Target, a GrlR family regulatory protein from Herbaspirillum: MKDGFYKVAFHALQPGSGGVVVLRDGQVQGADPQFLYSGSLTQSGDNLSASLTIAGYVPGATSVFGTGGNKFQLQVTGKASGSGFQLSGNSPVPGQPPIQIHGTLIAQLPL

Starting binder, a nanobody (VHH): QVQLQESGGGLVQAGGSLRLSCAASGNLFDFILMGWYRQAPGKEREFVAAIIIPGLTYYADSVKGRFTISRDNAKNTVYLQMNSLKPEDTAVYYCASLIDDYWGQGTQVTVSS

The two are predicted to dock like this:
Amino acid sequence: MKDGFYKVAFHALQPGSGGVVVLRDGQVQGADPQFLYSGSLTQSGDNLSASLTIAGYVPGATSVFGTGGNKFQLQVTGKASGSGFQLSGNSPVPGQPPIQIHGTLIAQLPL
Amino acid sequence: QVQLQESGGGLVQAGGSLRLSCAASGNLFDFILMGWYRQAPGKEREFVAAIIIPGLTYYADSVKGRFTISRDNAKNTVYLQMNSLKPEDTAVYYCASLIDDYWGQGTQVTVSS
């Protein structure tokens, strides 16, 4: 994976507006209008694995899982493809379909 | 449709300060990643600073420590505070919404020695 800014789209129980993440030296930081993302990403060949902490930063934040703004963890795996990626993981809510995450490179670092 | 309008440019002495503003209208999703770029005559447009809502910031090495990007989400406005200006900072400064590649018309900053 190239270090850079990525536009991300989420598909889960509810549609999400999407967000932006920055990948730098295996570290992930990002946000959307309601949530902050923080964590790490590891890569072996084309295989990706990420461990993320998700926390709301606005009153009344509602996740794509229908949960509120309280902090939770998300584990996702998938594939790098071209200058983007596709990841999936289990919902933090039992019985929900998995989240699908698609990323597209906006700009490579260093800018 | 996204509209971006820069203001606050002008002529300033080296060592001085200016504050640029970028008034934005449109969908909040389009403003998740906002940035400032600059272009001097005959040069390629270069990155200056970026901000992710709610406040993650990134800077080019040439401006780090001198420039500060910020935002006021209630006013839908992004700012660039430029301190300790140098003649090398002379350029047209552009505000941009980088998710969907929207750009303002630019504002001229001229730093005299």

The site is a largely nonpolar strand surface around target F5, V20, V22, L36 and I106, with K7, R24, Q29 and loop residues such as P33 and L111 alongside. The nanobody meets it with all three CDRs and framework F47. Numbering is sequential along each chain and follows no antibody scheme.

All structures and effects on binding here are computed, not measured. Each step makes swaps in the baseline, the best binder so far, and only an improvement replaces it.

## Step 1: I52V, Y58F

Predicted binding deteriorates after I52V and Y58F. In the baseline, both CDR2 residues lie against target F5, with I52 also reaching V20 and Y58 reaching V22. The swaps shorten one side chain and remove a hydroxyl from the other, but the variant cannot be placed reliably enough to tell which matters.

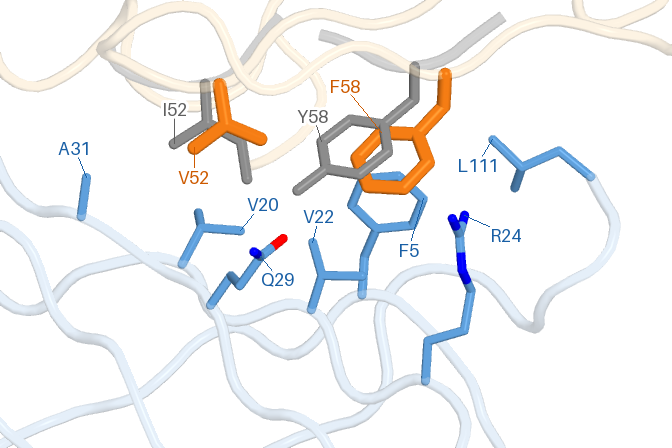
I52V and Y58F near target F5, V20 and V22, with old side chains gray, new ones orange and target residues blue. In every panel, a dashed line is a polar contact in that particular model; the description keeps to bonds found in a majority of the models.

## Step 2: I32Y, P54I

Judged against the baseline, the I32Y/P54I variant's modelled hold is far looser. Binder I32 in CDR1 sits against target V20 and P33, and P54 in CDR2 against L36. Tyrosine may crowd the first spot, and losing proline may relax the loop, though no dependable structure confirms either.

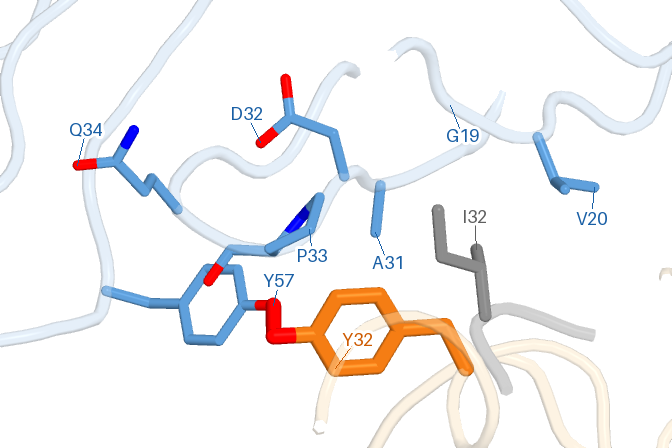
I32Y beside target V20, D32 and P33.

## Step 3: Y58N, L98W

Should Y58N and L98W be adopted, the target is expected to be held much more weakly. Asparagine removes the ring that covers target F5 and V22, while tryptophan adds bulk where CDR3 only grazes target I106. The new contacts are uncertain.

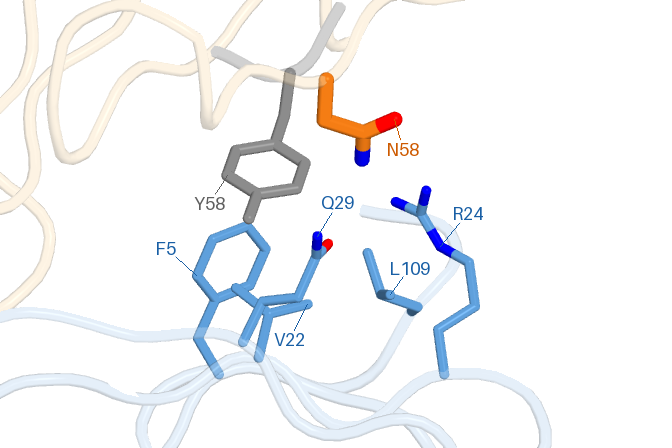
Y58N near target F5, V22 and R24.

## Step 4: I32L, L33P, L56F, D100A

The prediction for I32L, L33P, L56F and D100A together is a much worse binder, with no trustworthy pose. Binder L33 normally covers target F5, V20 and I106, and proline could distort the backbone there. Alanine also removes D100's salt bridge to target K7. Neither can be singled out among these swaps.

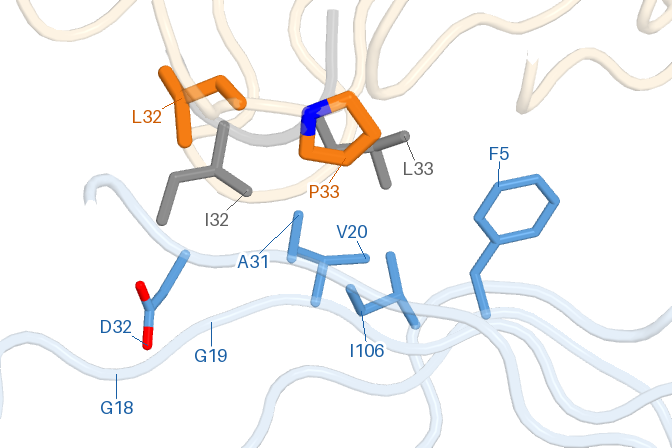
I32L and L33P near target F5, V20 and I106.

## Step 5: L56Q, I99T

Edited by L56Q and I99T, the binder is predicted to bind less strongly. L56 rests on target Q29, and I99 on target K7 and V20. Both become polar, which may cost nonpolar packing, but how the variant docks is unresolved.

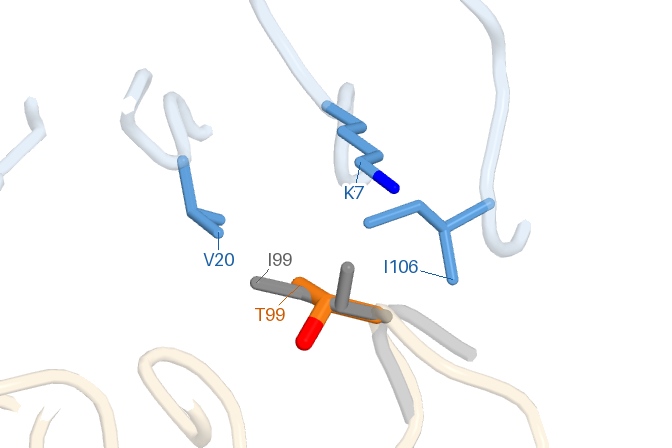
I99T near target K7, V20 and I106.

## Step 6: F29L, P54F

Computed binding deteriorates sharply after F29L and P54F. The F29 ring in CDR1 lies across target K7, S17 and G18, and a flat ring plausibly suits the exposed backbone of a glycine better than leucine does. P54F puts bulk at the contact with target L36. With the pose in doubt, either could be responsible.

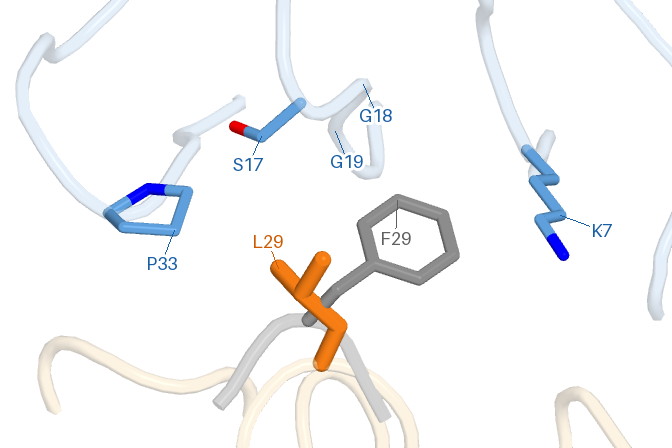
F29L beside target K7, S17 and G18.

## Step 7: I32L, I52L, L56F, I99V

Against the baseline, the variant with I32L, I52L, L56F and I99V has a firmer predicted hold, and it becomes the new baseline. Binder L32 keeps target V20 and P33 and adds G19 and D32. L52 keeps target V20 and trades F5 for G30 and A31, while F56 adds L36 to its Q29 contact. Binder Y58 gains a hydrogen bond to Q29.

These gains seem to outweigh V99 losing target V20 and binder L33 losing I106. Leucine branches farther from the backbone than isoleucine and may fit this surface better, though the credit belongs to the whole set.

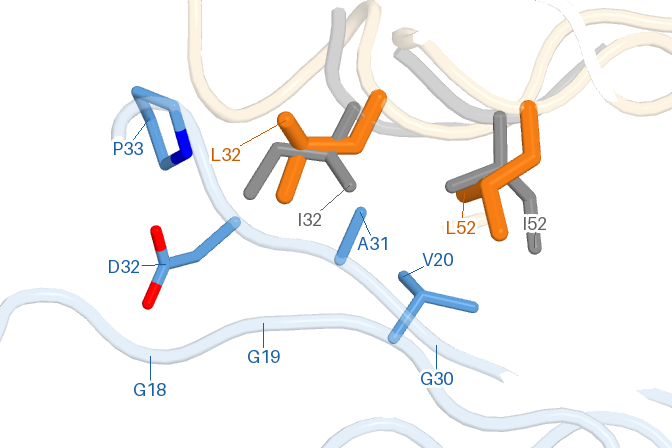
I32L and I52L against target G19, V20, G30, A31, D32 and P33.

## Step 8: L28F, L98W

With L28F and L98W, the target is expected to be held far more weakly. Both enlarge a leucine, one against target P33 and one just within reach of I106, and no reliable pose emerges. L98W also features in the large loss of step 3, which makes it a suspect, although it never appears alone.

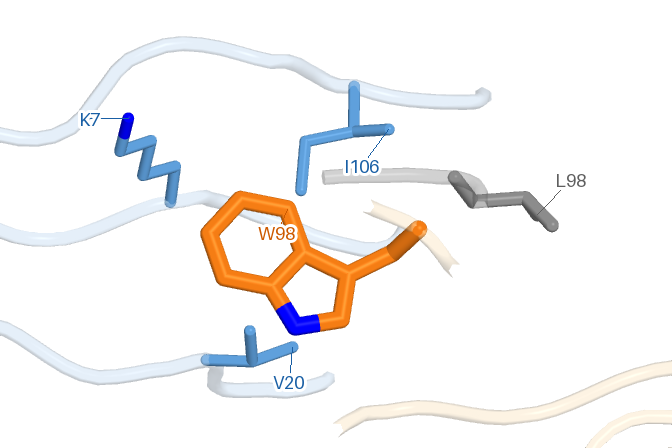
L98W near target K7, V20 and I106.

## Step 9: G55S, F56W

G55S with F56W is predicted to make a better binder, and both swaps carry forward. The larger W56 ring keeps target Q29 and L36 and adds G30. Position 55 has no lasting contact as glycine or serine, so any contribution is probably through loop shape. Elsewhere, binder F29 gains target G19 and Y58 loses V22.

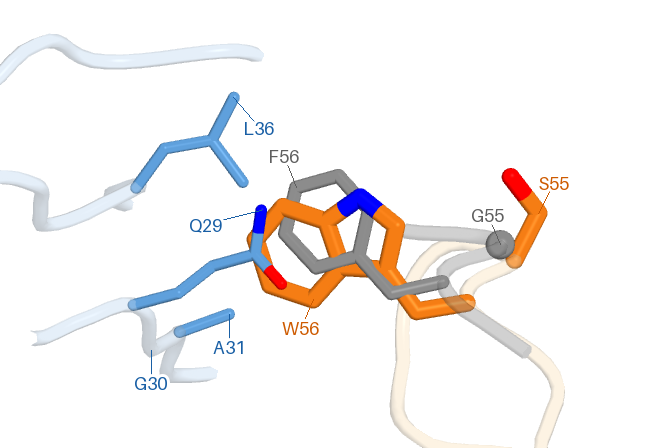
G55S and F56W near target Q29, G30 and L36.

## Step 10: L32F, Y58F

Given L32F and Y58F, the binder is expected to bind much less strongly. Binder F32 keeps target D32 and P33 but loses G19 and V20, suggesting that the ring cannot settle where leucine does. F58 keeps target F5 and regains V22, though it has no hydroxyl for hydrogen bonding. Binder F29 also loses target S17, and W56 loses L36.

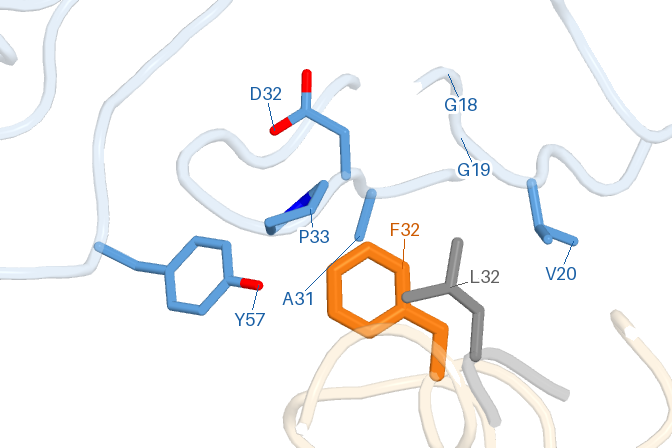
L32F beside target G19, V20, D32 and P33.

## Step 11: L32P, L52G

Modelled binding deteriorates greatly after L32P and L52G. Both leucines lie against target V20, so the swaps probably strip much of its cover, while also altering backbone flexibility in CDR1 and CDR2. The variant's own placement is unreliable.

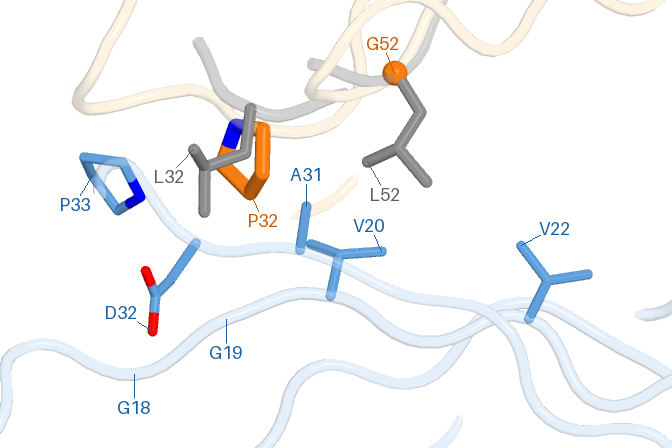
L32P and L52G laid onto the baseline pose, near target G19, V20 and A31.

## Step 12: L98F, D100Y

Compared with the baseline, the L98F/D100Y variant's computed hold is looser. F98 only brushes target F5 and I106, and Y100 gives up the K7 salt bridge without finding a steady partner, so the added rings seem to offer little. Binder F29 trades target G19 for P33, and binder L33 picks up V20.

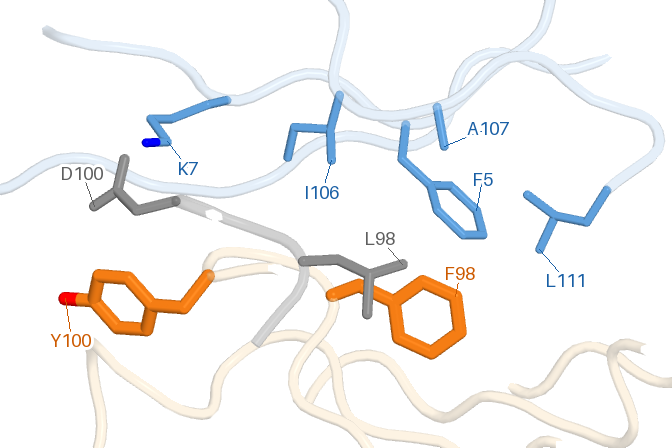
L98F and D100Y near target F5, K7 and I106.

## Step 13: F29G, D100S

Should F29G and D100S be adopted, the predicted hold on the target weakens. Glycine gives up the ring's packing on target K7, S17, G18 and G19 and merely grazes P33, while serine drops the K7 salt bridge. Binder W56 loses target L36 too. New contacts from binder L33, A50 and L52 to target V20, F5 and G30, respectively, apparently do not compensate.

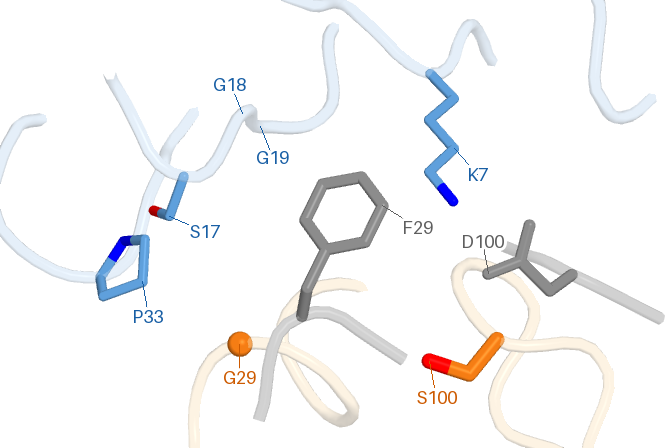
F29G and D100S near target K7, S17, G18 and G19.

## Step 14: L28I, V99F

The prediction for L28I with V99F is a far worse binder. I28 hardly reaches target P33. F99 lies against target K7, G19 and V20, a closer engagement than valine's, but binder F29 loses G19 and D100 loses its salt bridge. The new ring may be displacing its neighbors, and small gains at binder F29, L33 and L52 do not rescue the variant.

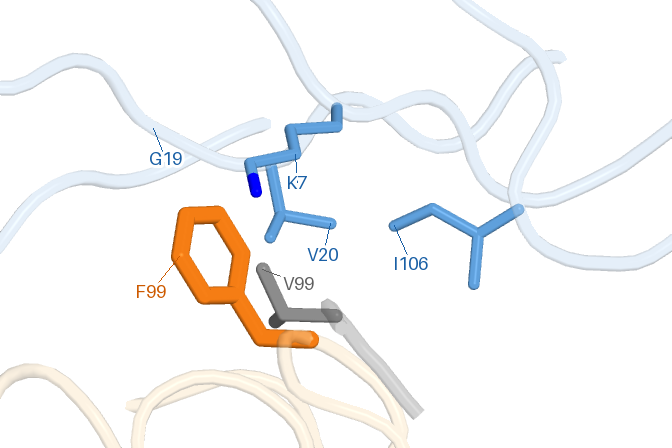
V99F against target K7, G19 and V20.

## Step 15: A50P, W56F

Edited by A50P and W56F, the binder is predicted to bind far less strongly, and its pose is unclear. Phenylalanine shrinks the ring lying on target Q29, G30 and L36, but it is already part of the improved design of step 7. Suspicion therefore leans toward proline: A50 scarcely contacts target L111, yet replacing it could disturb the start of CDR2.

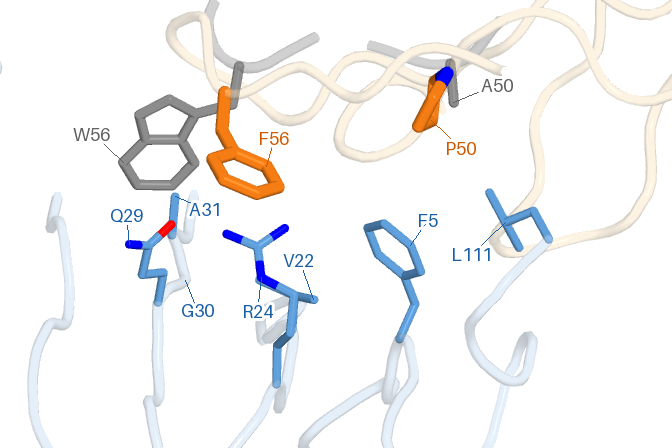
A50P and W56F near target Q29, G30 and L111.

## Step 16: W56I, Y58E

Predicted binding improves after W56I and Y58E, and the pair enters the baseline. Binder Y58 lies only against target F5, whereas E58 keeps F5, adds L109 and L111, and forms a salt bridge with R24. Glutamate seems suited to this spot, with methylene groups for the nonpolar residues and a charged tip for the arginine. I56 retains only target Q29, so the wider reach of tryptophan appears dispensable in this pairing.

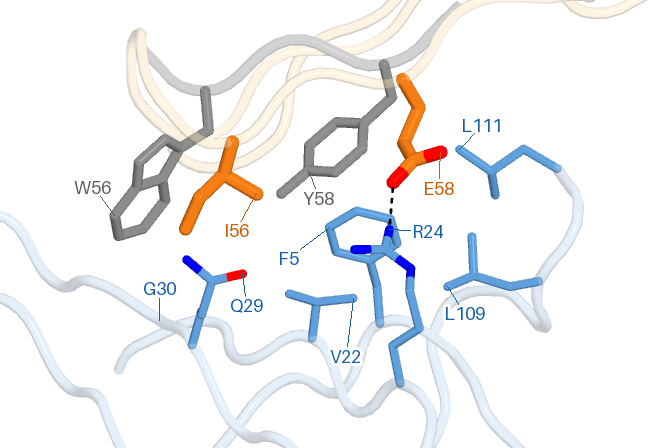
W56I and Y58E near target F5, R24, Q29, L109 and L111.

## Step 17: L32I, L52N

Judged against the baseline, the L32I/L52N variant's modelled hold is far looser. Isoleucine restores the starting residue where leucine spans target G19, V20, D32 and P33. Asparagine puts a polar amide where L52 meets target V20 and G30, which may be costly to bury. No credible pose is available to separate the effects.

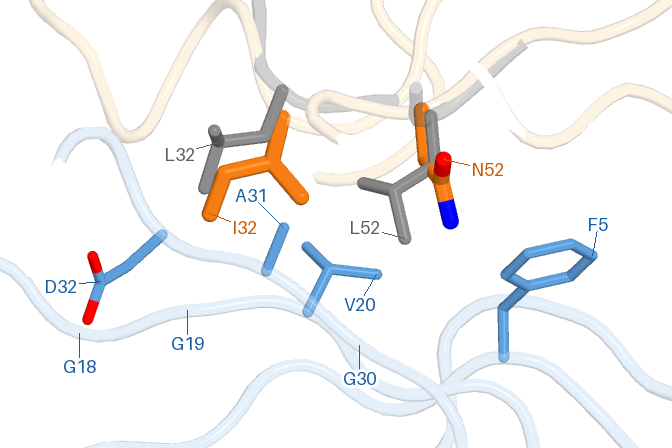
L32I and L52N laid onto the baseline pose, near target V20, G30 and D32.

## Step 18: I53P, D100S

With I53P and D100S adopted, the target is expected to be held more tightly, and both swaps are kept. Position 53 in CDR2 moves from target L36 to A31, and proline may steady the loop there. Binder L32 trades target P33 for A31, and binder L33 regains I106. S100 makes no lasting contact, so the K7 salt bridge is not essential here. That hints that F29G drives the loss in step 13, though neither step isolates a swap.

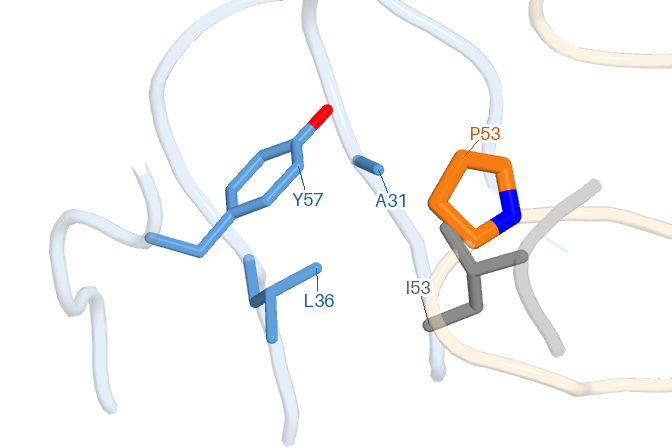
I53P near target A31, L36 and Y57.

## What the target wants

The best design is that of step 18, predicted to bind far better than the start and modelled with a confident interface. It carries I32L, I52L, I53P, G55S, L56I, Y58E, I99V and D100S.

Final binder: QVQLQESGGGLVQAGGSLRLSCAASGNLFDFLLMGWYRQAPGKEREFVAAILPPSITEYADSVKGRFTISRDNAKNTVYLQMNSLKPEDTAVYYCASLVSDYWGQGTQVTVSS

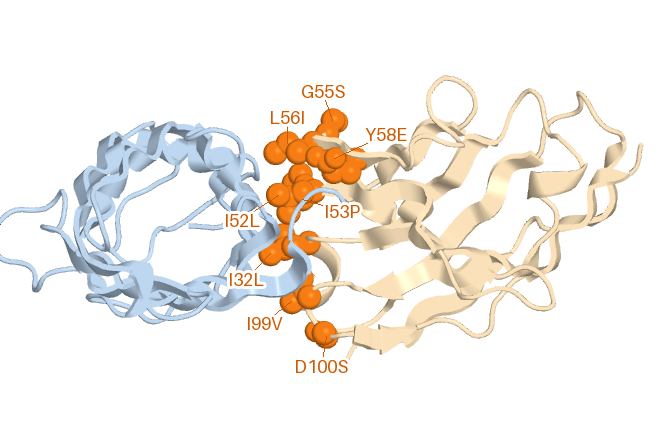
The whole final complex, with the target pale blue, the binder pale orange and side chains that differ from the start as orange spheres.

The predictions favor an interface carried by CDR1 and CDR2, with medium-sized aliphatic residues at its center. Leucines at binder positions 32, 33 and 52 surround target V20 and between them cover F5, G19, A31 and I106. Beside them, the models favor an aromatic ring at 29 over target K7, G18 and G19, and leucine at 28 against target P33.

Prolines at binder 53 and 54 meet target A31 and L36. Position 56 accepts various hydrophobic side chains against target Q29. Glutamate at 58 pairs with target R24 while touching F5, L109 and L111, and framework F47 also covers L111. CDR3 appears to contribute less, with small residues sufficing at 99 and 100.

Because swaps always come in groups, the cautions are inferences. The predictions disfavor variants with aromatic rings at binder 32, 98 or 99, a smaller residue at 29, a small or polar one at 52, larger ones at 54, or proline at 32, 33 or 50.